Q: The target is a flavodoxin-like domain-containing protein from an unclassified Methanosphaera.

Target sequence: MTKTAIIYFSASTNKVTKNIAQKLAQINNDDIYEIKPVDEYTNADLNWNDSNSRTTQEKENNNIRPEIASNIDITNYDNIILGFPVWWYTAPAIIKTFLENNNFTNKTIKIFVTSGGTGINEVETKITQEYPEINWKNGERLTGREDIGKLKEFIEQ

Starting minibinder: SILKHMQEKVENFKEFFELSENDEAYRKAKEILSYYQQKLKAASSPEEKEKVEREYLKEFLSQLRGLLKDEQDEFDDYFGLPF

Structure prediction before any mutation:
Amino acid sequence: MTKTAIIYFSASTNKVTKNIAQKLAQINNDDIYEIKPVDEYTNADLNWNDSNSRTTQEKENNNIRPEIASNIDITNYDNIILGFPVWWYTAPAIIKTFLENNNFTNKTIKIFVTSGGTGINEVETKITQEYPEINWKNGERLTGREDIGKLKEFIEQ
Amino acid sequence: SILKHMQEKVENFKEFFELSENDEAYRKAKEILSYYQQKLKAASSPEEKEKVEREYLKEFLSQLRGLLKDEQDEFDDYFGLPF
Repeated sequence: MTKTAIIYFSASTNKVTKNIAQKLAQINNDDIYEIKPVDEYTNADLNWNDSNSRTTQEKENNNIRPEIASNIDITNYDNIILGFPVWWYTAPAIIKTFLENNNFTNKTIKIFVTSGGTGINEVETKITQEYPEINWKNGERLTGREDIGKLKEFIEQ
Repeated sequence: SILKHMQEKVENFKEFFELSENDEAYRKAKEILSYYQQKLKAASSPEEKEKVEREYLKEFLSQLRGLLKDEQDEFDDYFGLPF
């Protein structure tokens, strides 16, 4: 039987992604891990209106890779469900750190995203083009208001 | 596109909070969208268009938050980022 890990990033102000990850993990009692940056994002860091804020700098410089505080060992998992909020129509830079720091040979990744506007297709197109060697399964935009049957379908499909 | 993203935000706002067509918050969201769509049409450079997008998102957050009765925390969590 295959083994699944639920892995998510949630900035200090975005609890929706964490809550969805927890619901997904409870369905099959899957292990759940949080991607935590070494330097946690402050409210000032998340101020998208400030041209000097950390989130703006990450948008402007696609080479920035925020460091992850604790390695998540994915060796024994076959399937990864990877959840994150959408930042500037794509994955936060720390998700790229996670993807580049791990070996996904013989594993699948399925993403879920949280967003106030951006659909799954735009984010998925960008991330799969950037990491084409990963075996991507179809992702979804989730709101946290899905019934358990919908969440179960997401996990199994 | 900037226009597509602006439209999607209003649609997701209506859906997330289950707002009726006549809800004050939804009508305000459409009013803000309409105003900034016209400003977007008038913008002649990529820099001007990005400025319009930022102004739209700022106005979306500031004017709509107060029209939601008990759901300000959910609004902040889901719509507080501009994307």

A: Every structure and every effect on binding described here comes from computation, not experiment.

Q: What happens when the binder takes E8Q, E53F and F83Y together?

A: The design is a far poorer predicted binder than the start. Originally, E8 in helix 1 rests on the target's G117, and E53 in helix 3 hydrogen-bonds to the target's Y89. The terminal F83 sits against the target's W87, W88 and Y89. The new design has no reliable placement, so no single swap can be blamed.

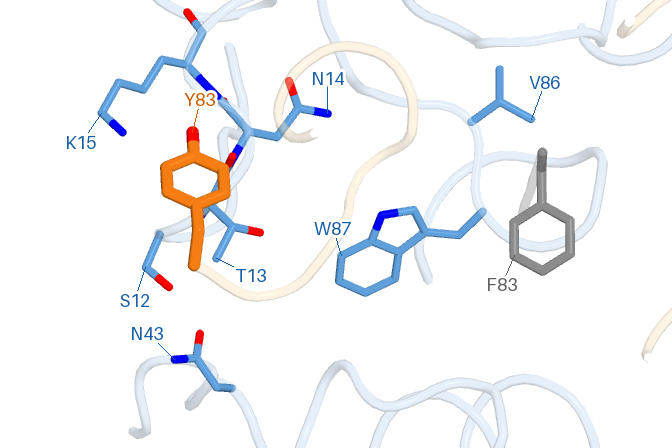
F83Y overlaid on the earlier pose near the target's N14, V86 and W87, with the old side chain gray, the new one orange and target residues blue. Throughout, dashed lines are the polar contacts of just the one model drawn; the description keeps to bonds found in a majority of the models.

Q: What about G66A, in the binder's helix 3?

A: The predicted effect is neutral, and the start remains the best design so far. Neither glycine nor alanine keeps steady contact with the target, so the added methyl group seems to have little to act on.

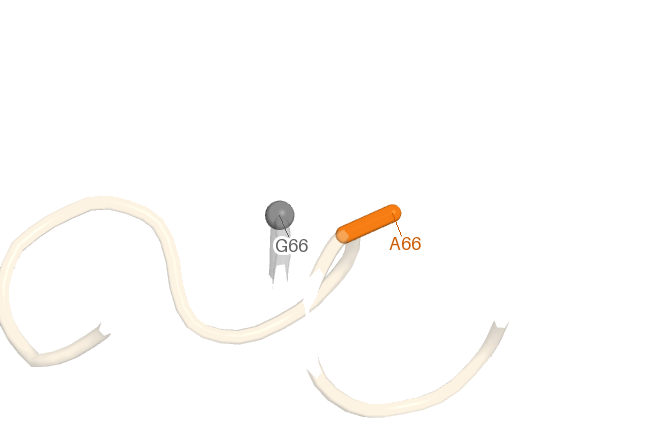
G66A, with no target residue close enough to be drawn.

Q: How does the combination of E8K, E18I and D77E fare?

A: It underperforms the start in silico by a wide margin. E8K reverses the charge beside the target's G117. The binder's loop residue E18 only grazes the target's R145, and D77 in helix 4 lightly brushes target residues T13 to V16. With no trustworthy pose for the new design, the cause stays open.

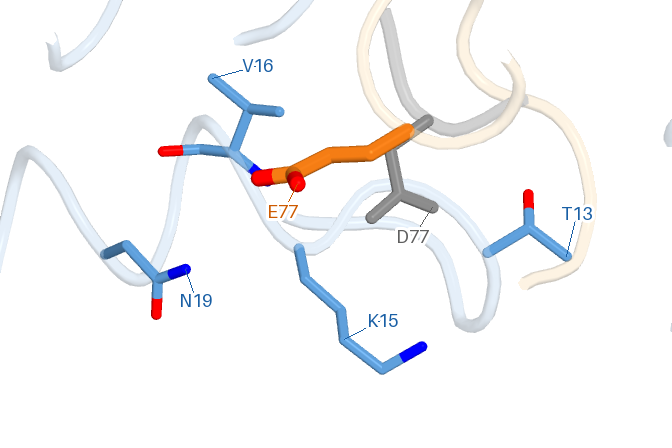
D77E overlaid on the earlier pose near the target's T13, K15 and V16.

Q: And R54L, K58F and D77H?

A: The predicted effect is strongly negative. In the start, R54 in helix 3 lies against the target's W88 and hydrogen-bonds to the backbone of its W48, which leucine's side chain cannot do. K58 is at the fringe of the target's W48 and N49, and D77 at the fringe of its T13 to V16. This design also finds no dependable pose, leaving the three swaps inseparable.

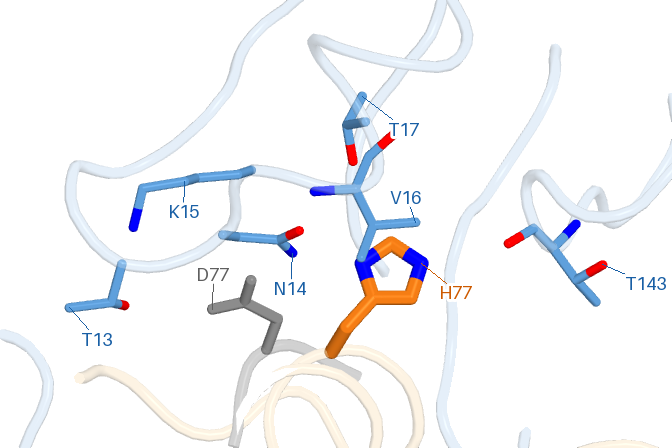
D77H overlaid on the earlier pose near the target's T13, N14, K15 and V16.

Q: What does K9F do in helix 1?

A: It makes a far better predicted binder, which becomes the best design so far. Lysine hardly reaches the target's G116 and G117, whereas phenylalanine lies against both. Glycines leave their backbone exposed, and a flat ring probably covers it better than a flexible, charged chain. Elsewhere, the binder's D77 gains hydrogen bonds to the backbone of the target's K15 and V16.

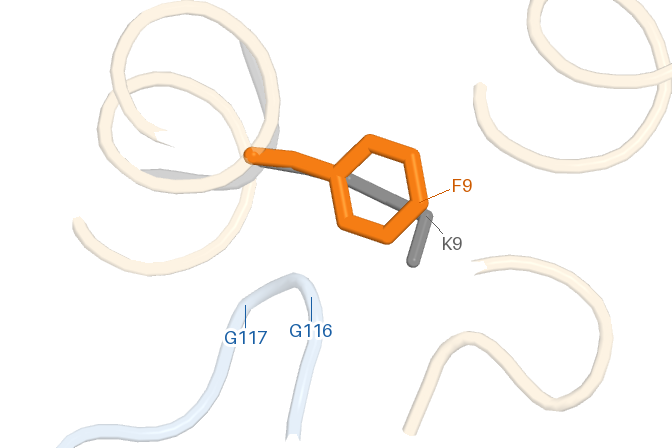
K9F beside the target's G116 and G117.

Q: With F9 carried forward, what comes of H5K in the same helix?

A: This design underperforms the best design so far in silico. Histidine rests on the target's Y89 and E122 and hydrogen-bonds to the latter. Lysine still touches Y89, reaches the target's G117 and forms a salt bridge with E122. However, two links from binder to target disappear, E53 to Y89 and E71 to R145, and their loss may outweigh the new charge pair.

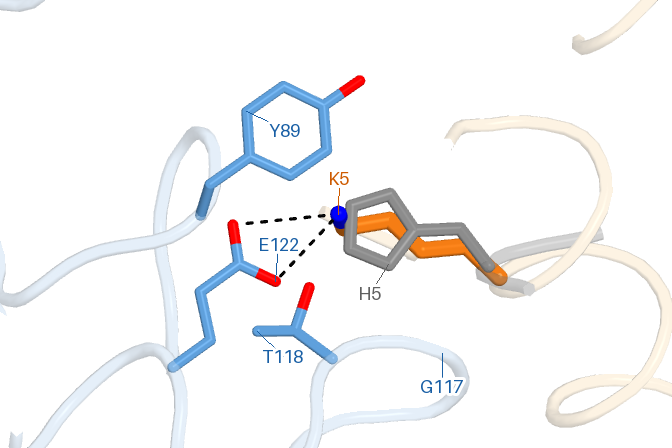
H5K among the target's Y89, G117, T118 and E122.

Q: How about R54F on its own?

A: The result is a much poorer predicted binder than the K9F design. Arginine sits near the target's K59, a like charge. Phenylalanine removes that repulsion and settles against the target's W48 and W88, which looks attractive. Yet the binder's E53 loses its hydrogen bond to the target's Y89, and F83 loses one to the target's T118, so the ring may unsettle its surroundings.

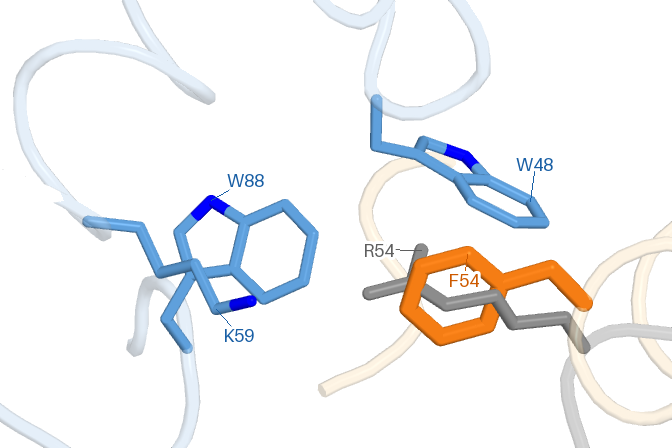
R54F near the target's W48, K59 and W88.

Q: What is the effect of E71N, in the loop before the binder's helix 4?

A: The predicted effect is negative, and large. Glutamate forms a salt bridge with the target's R145, while the shorter, neutral asparagine holds no lasting contact. The missing charge pair is the likely cause, and the binder's D77 and Y78 give up some contacts too.

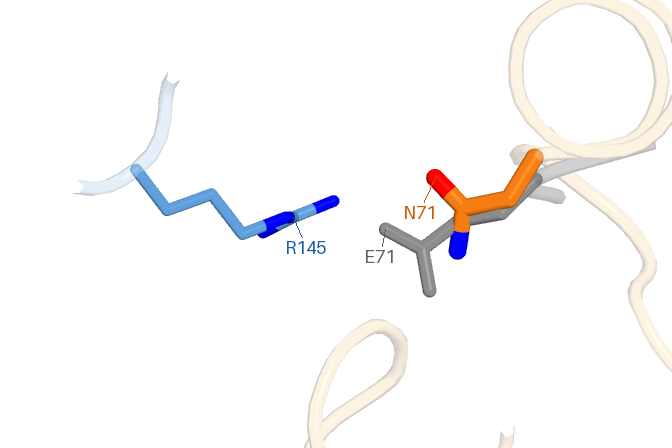
E71N near the target's R145.

Q: And D77L by itself?

A: In silico, it greatly underperforms the best design so far. Aspartate hydrogen-bonds to the backbone of the target's K15 and V16, at the start of a helix, where free amide groups typically welcome a carboxylate. Leucine's side chain cannot accept such bonds, and only a link from its backbone to the target's N14 is seen. This site appears to favor a polar acceptor.

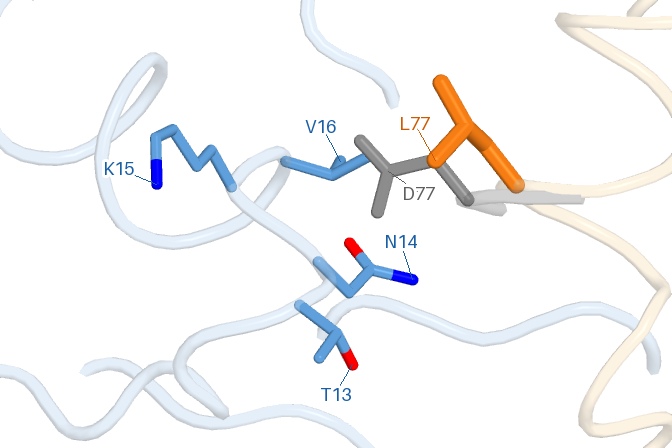
D77L beside the target's T13, N14, K15 and V16.

Q: Back at position 71, what does E71Y give?

A: It gives a far poorer predicted binder. Tyrosine could in principle stack against arginine, but it makes no stable target contact, and glutamate's salt bridge to the target's R145 is gone. Two very different neutral side chains fare badly here, suggesting that the negative charge matters.

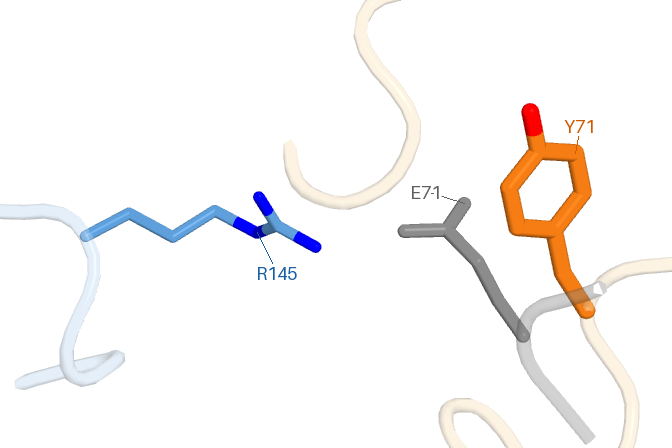
E71Y near the target's R145.

Q: What about E8L with L81V and F83Y in the binder's tail?

A: Together their predicted effect is strongly negative. L8 leans on the target's G117, which glutamate only skims in the K9F design. V81 touches the target's W87, where leucine touches its L46. Y83 lies against the target's W87 and W88, but lacks phenylalanine's contacts with W48 and Y89 and the backbone bond to T118. The tail may be seated less well, though no swap is isolated.

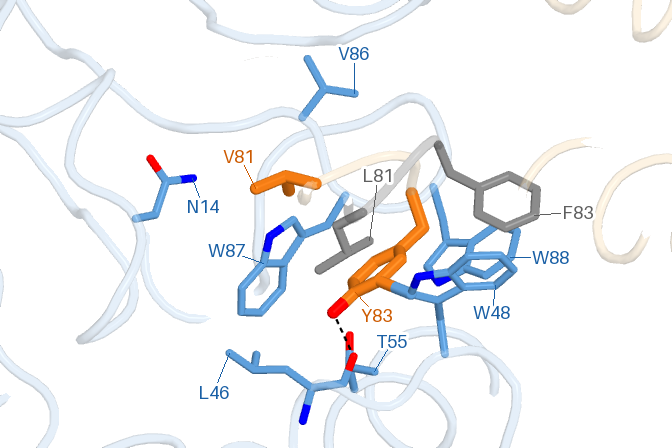
F83Y and L81V among the target's L46, W48, W87 and W88.

Q: How do N12K, E74Y and D77V turn out?

A: The design underperforms badly in silico and has no convincing pose. Beforehand, N12 in helix 1 hydrogen-bonds to the backbone of the target's G116 and touches its R141, while E74 in helix 4 scarcely meets the target's R145. Valine cannot make D77's side-chain hydrogen bonds, which fits the D77L result, but the other swaps may contribute.

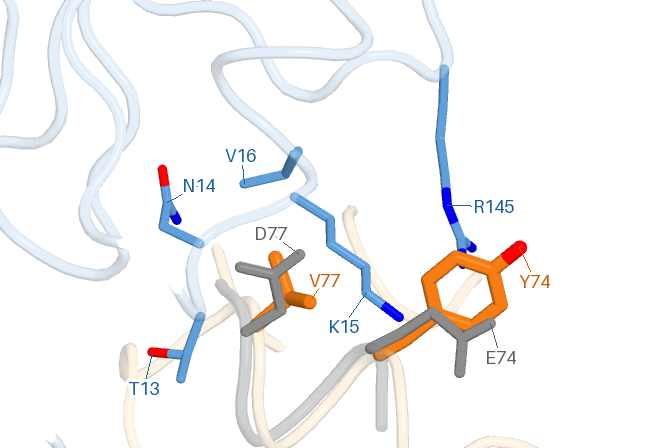
D77V and E74Y overlaid on the earlier pose near the target's K15, V16 and R145.

Q: What does reversing a charge with R54E do?

A: It yields a much poorer predicted binder than the K9F design. Glutamate replaces the like-charge pairing with a salt bridge to the target's K59, and the only loss elsewhere is the binder's Y78 touching the target's L142. These contacts do not explain the drop. As with R54F, removing an apparent repulsion brings no predicted benefit.

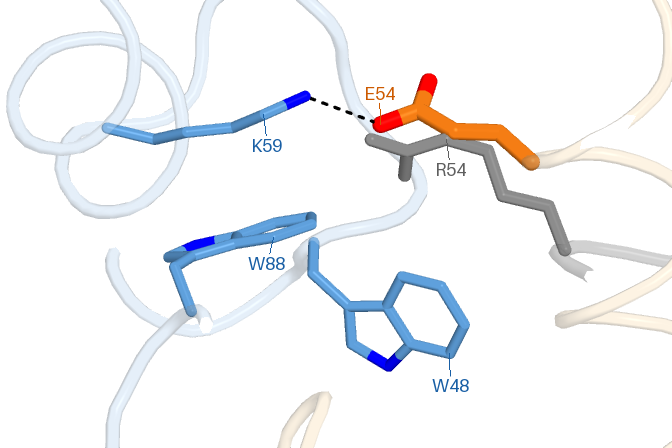
R54E near the target's W48, K59 and W88.

Q: And L81Y, in the tail?

A: It outperforms the K9F design in silico and takes over as the best design so far. Leucine rests only on the target's L46. Tyrosine keeps that contact, adds the target's W48, T55, W87 and W88, and hydrogen-bonds to T55 and W88. The larger ring probably fills this tryptophan-lined pocket more completely.

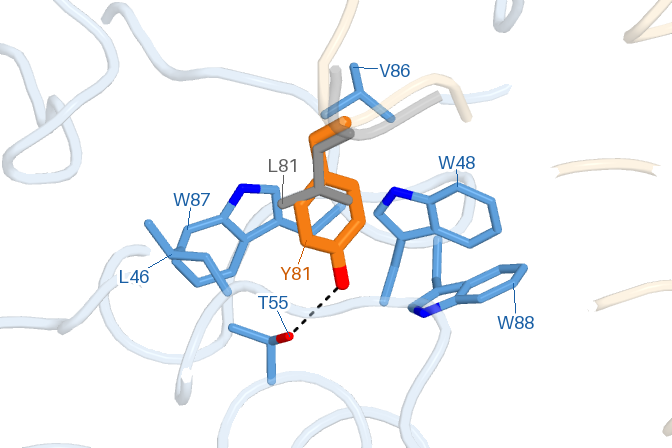
L81Y among the target's L46, W48, T55, W87 and W88.

Q: With F9 and Y81 in place, what follows from H5F, E15Q and P82G?

A: The predicted effect is heavily negative, with no reliable pose. H5F removes the group that hydrogen-bonds to the target's E122. P82G removes a rigid ring resting on the target's W48 and may loosen the tail. The binder's E15 has only glancing contact with the target's R141. Their separate effects are unknown.

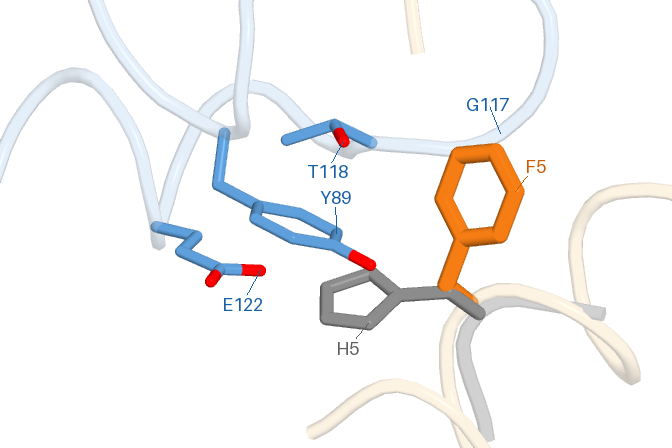
H5F near the target's Y89, G117, T118 and E122.

Q: What about F17H, in helix 1?

A: This is a far poorer predicted binder than the best design so far. Phenylalanine just brushes the target's R145, and histidine makes no steady contact, so direct contacts explain little. F17 might instead support the binder's own fold. Consistent with an indirect effect, the binder's D77 loses its bond to the backbone of the target's V16.

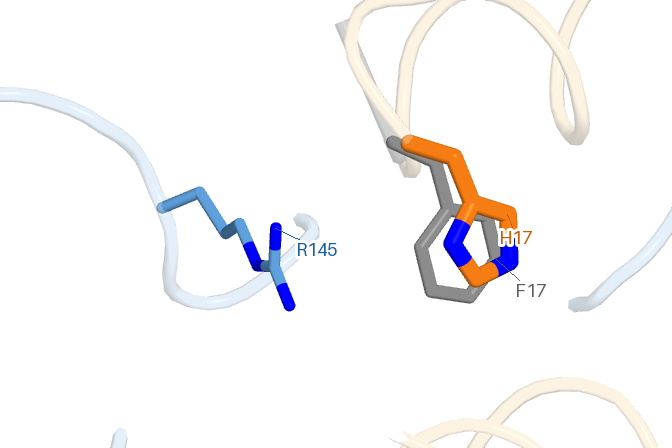
F17H near the target's R145.

Q: How does the design with Y78Q, Y81F and F83Y compare?

A: It outperforms the best design so far in silico, and all three swaps are kept. In helix 4, Y78 spreads across the target's V16, T114, S115 and R141 to T143. Q78 covers less, touching the target's T143 and hydrogen-bonding to its backbone, with a backbone-to-backbone bond to G116 as well.

F81 loses tyrosine's hydrogen bonds and the contact with the target's L46, but stays against its W48, T55, W87 and W88. Y83 trades the target's G117 and T118 for its W48 and W88, keeps Y89, and bonds to the backbones of W88 and Y89. Closer nesting among these rings may help, but no one swap earns the credit. F83Y also appears in two much poorer predicted binders.

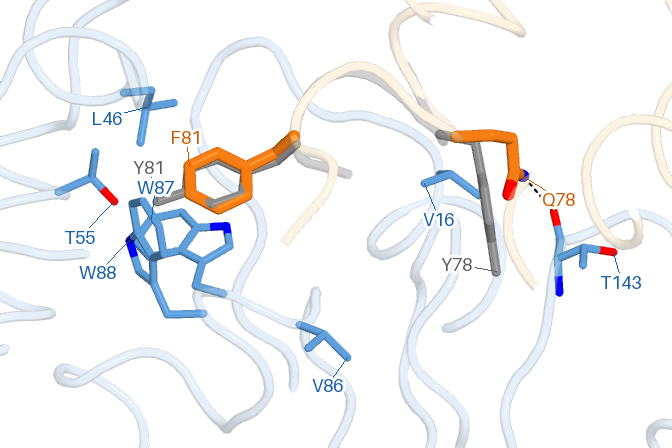
Y78Q and Y81F with the target's V16, T55, W87, W88 and T143.

Q: Which design is best overall?

A: That one, a far better predicted binder than the start, with a confidently modelled interface. Its net swaps are K9F, Y78Q, L81F and F83Y.

Final sequence: SILKHMQEFVENFKEFFELSENDEAYRKAKEILSYYQQKLKAASSPEEKEKVEREYLKEFLSQLRGLLKDEQDEFDDQFGFPY

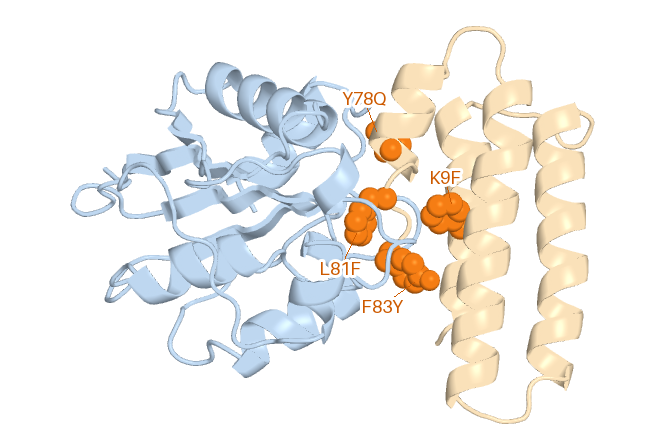
The final complex, with the target pale blue, the binder pale orange and side chains that differ from the start as orange spheres.

Q: What does this target want from a binder?

A: The predictions favor aromatic rings in two places. One is binder position 9, over the target's G116 and G117. The other is the tail, where positions 81 and 83 meet the target's W48, W87, W88 and Y89. Tyrosine at 81 helps on its own, and phenylalanine there works alongside Q78 and Y83. The binder's L57, L61 and P82 also cover the target's W48, and its F16 rests on the target's T143 and R145, though none is tested alone.

Around these, the predictions favor specific polar partners: glutamate at binder position 71 for the target's R145, and aspartate at 77 for the backbone of the target's K15 and V16. They also favor keeping the binder's H5, F17 and R54, even where the contacts give no clear reason.

The swaps to avoid are those that neutralize 71, make 77 hydrophobic or put a polar residue like histidine at 17. A new salt bridge is not enough either, since the ones formed at binder positions 5 and 54 both come with poorer predicted binding.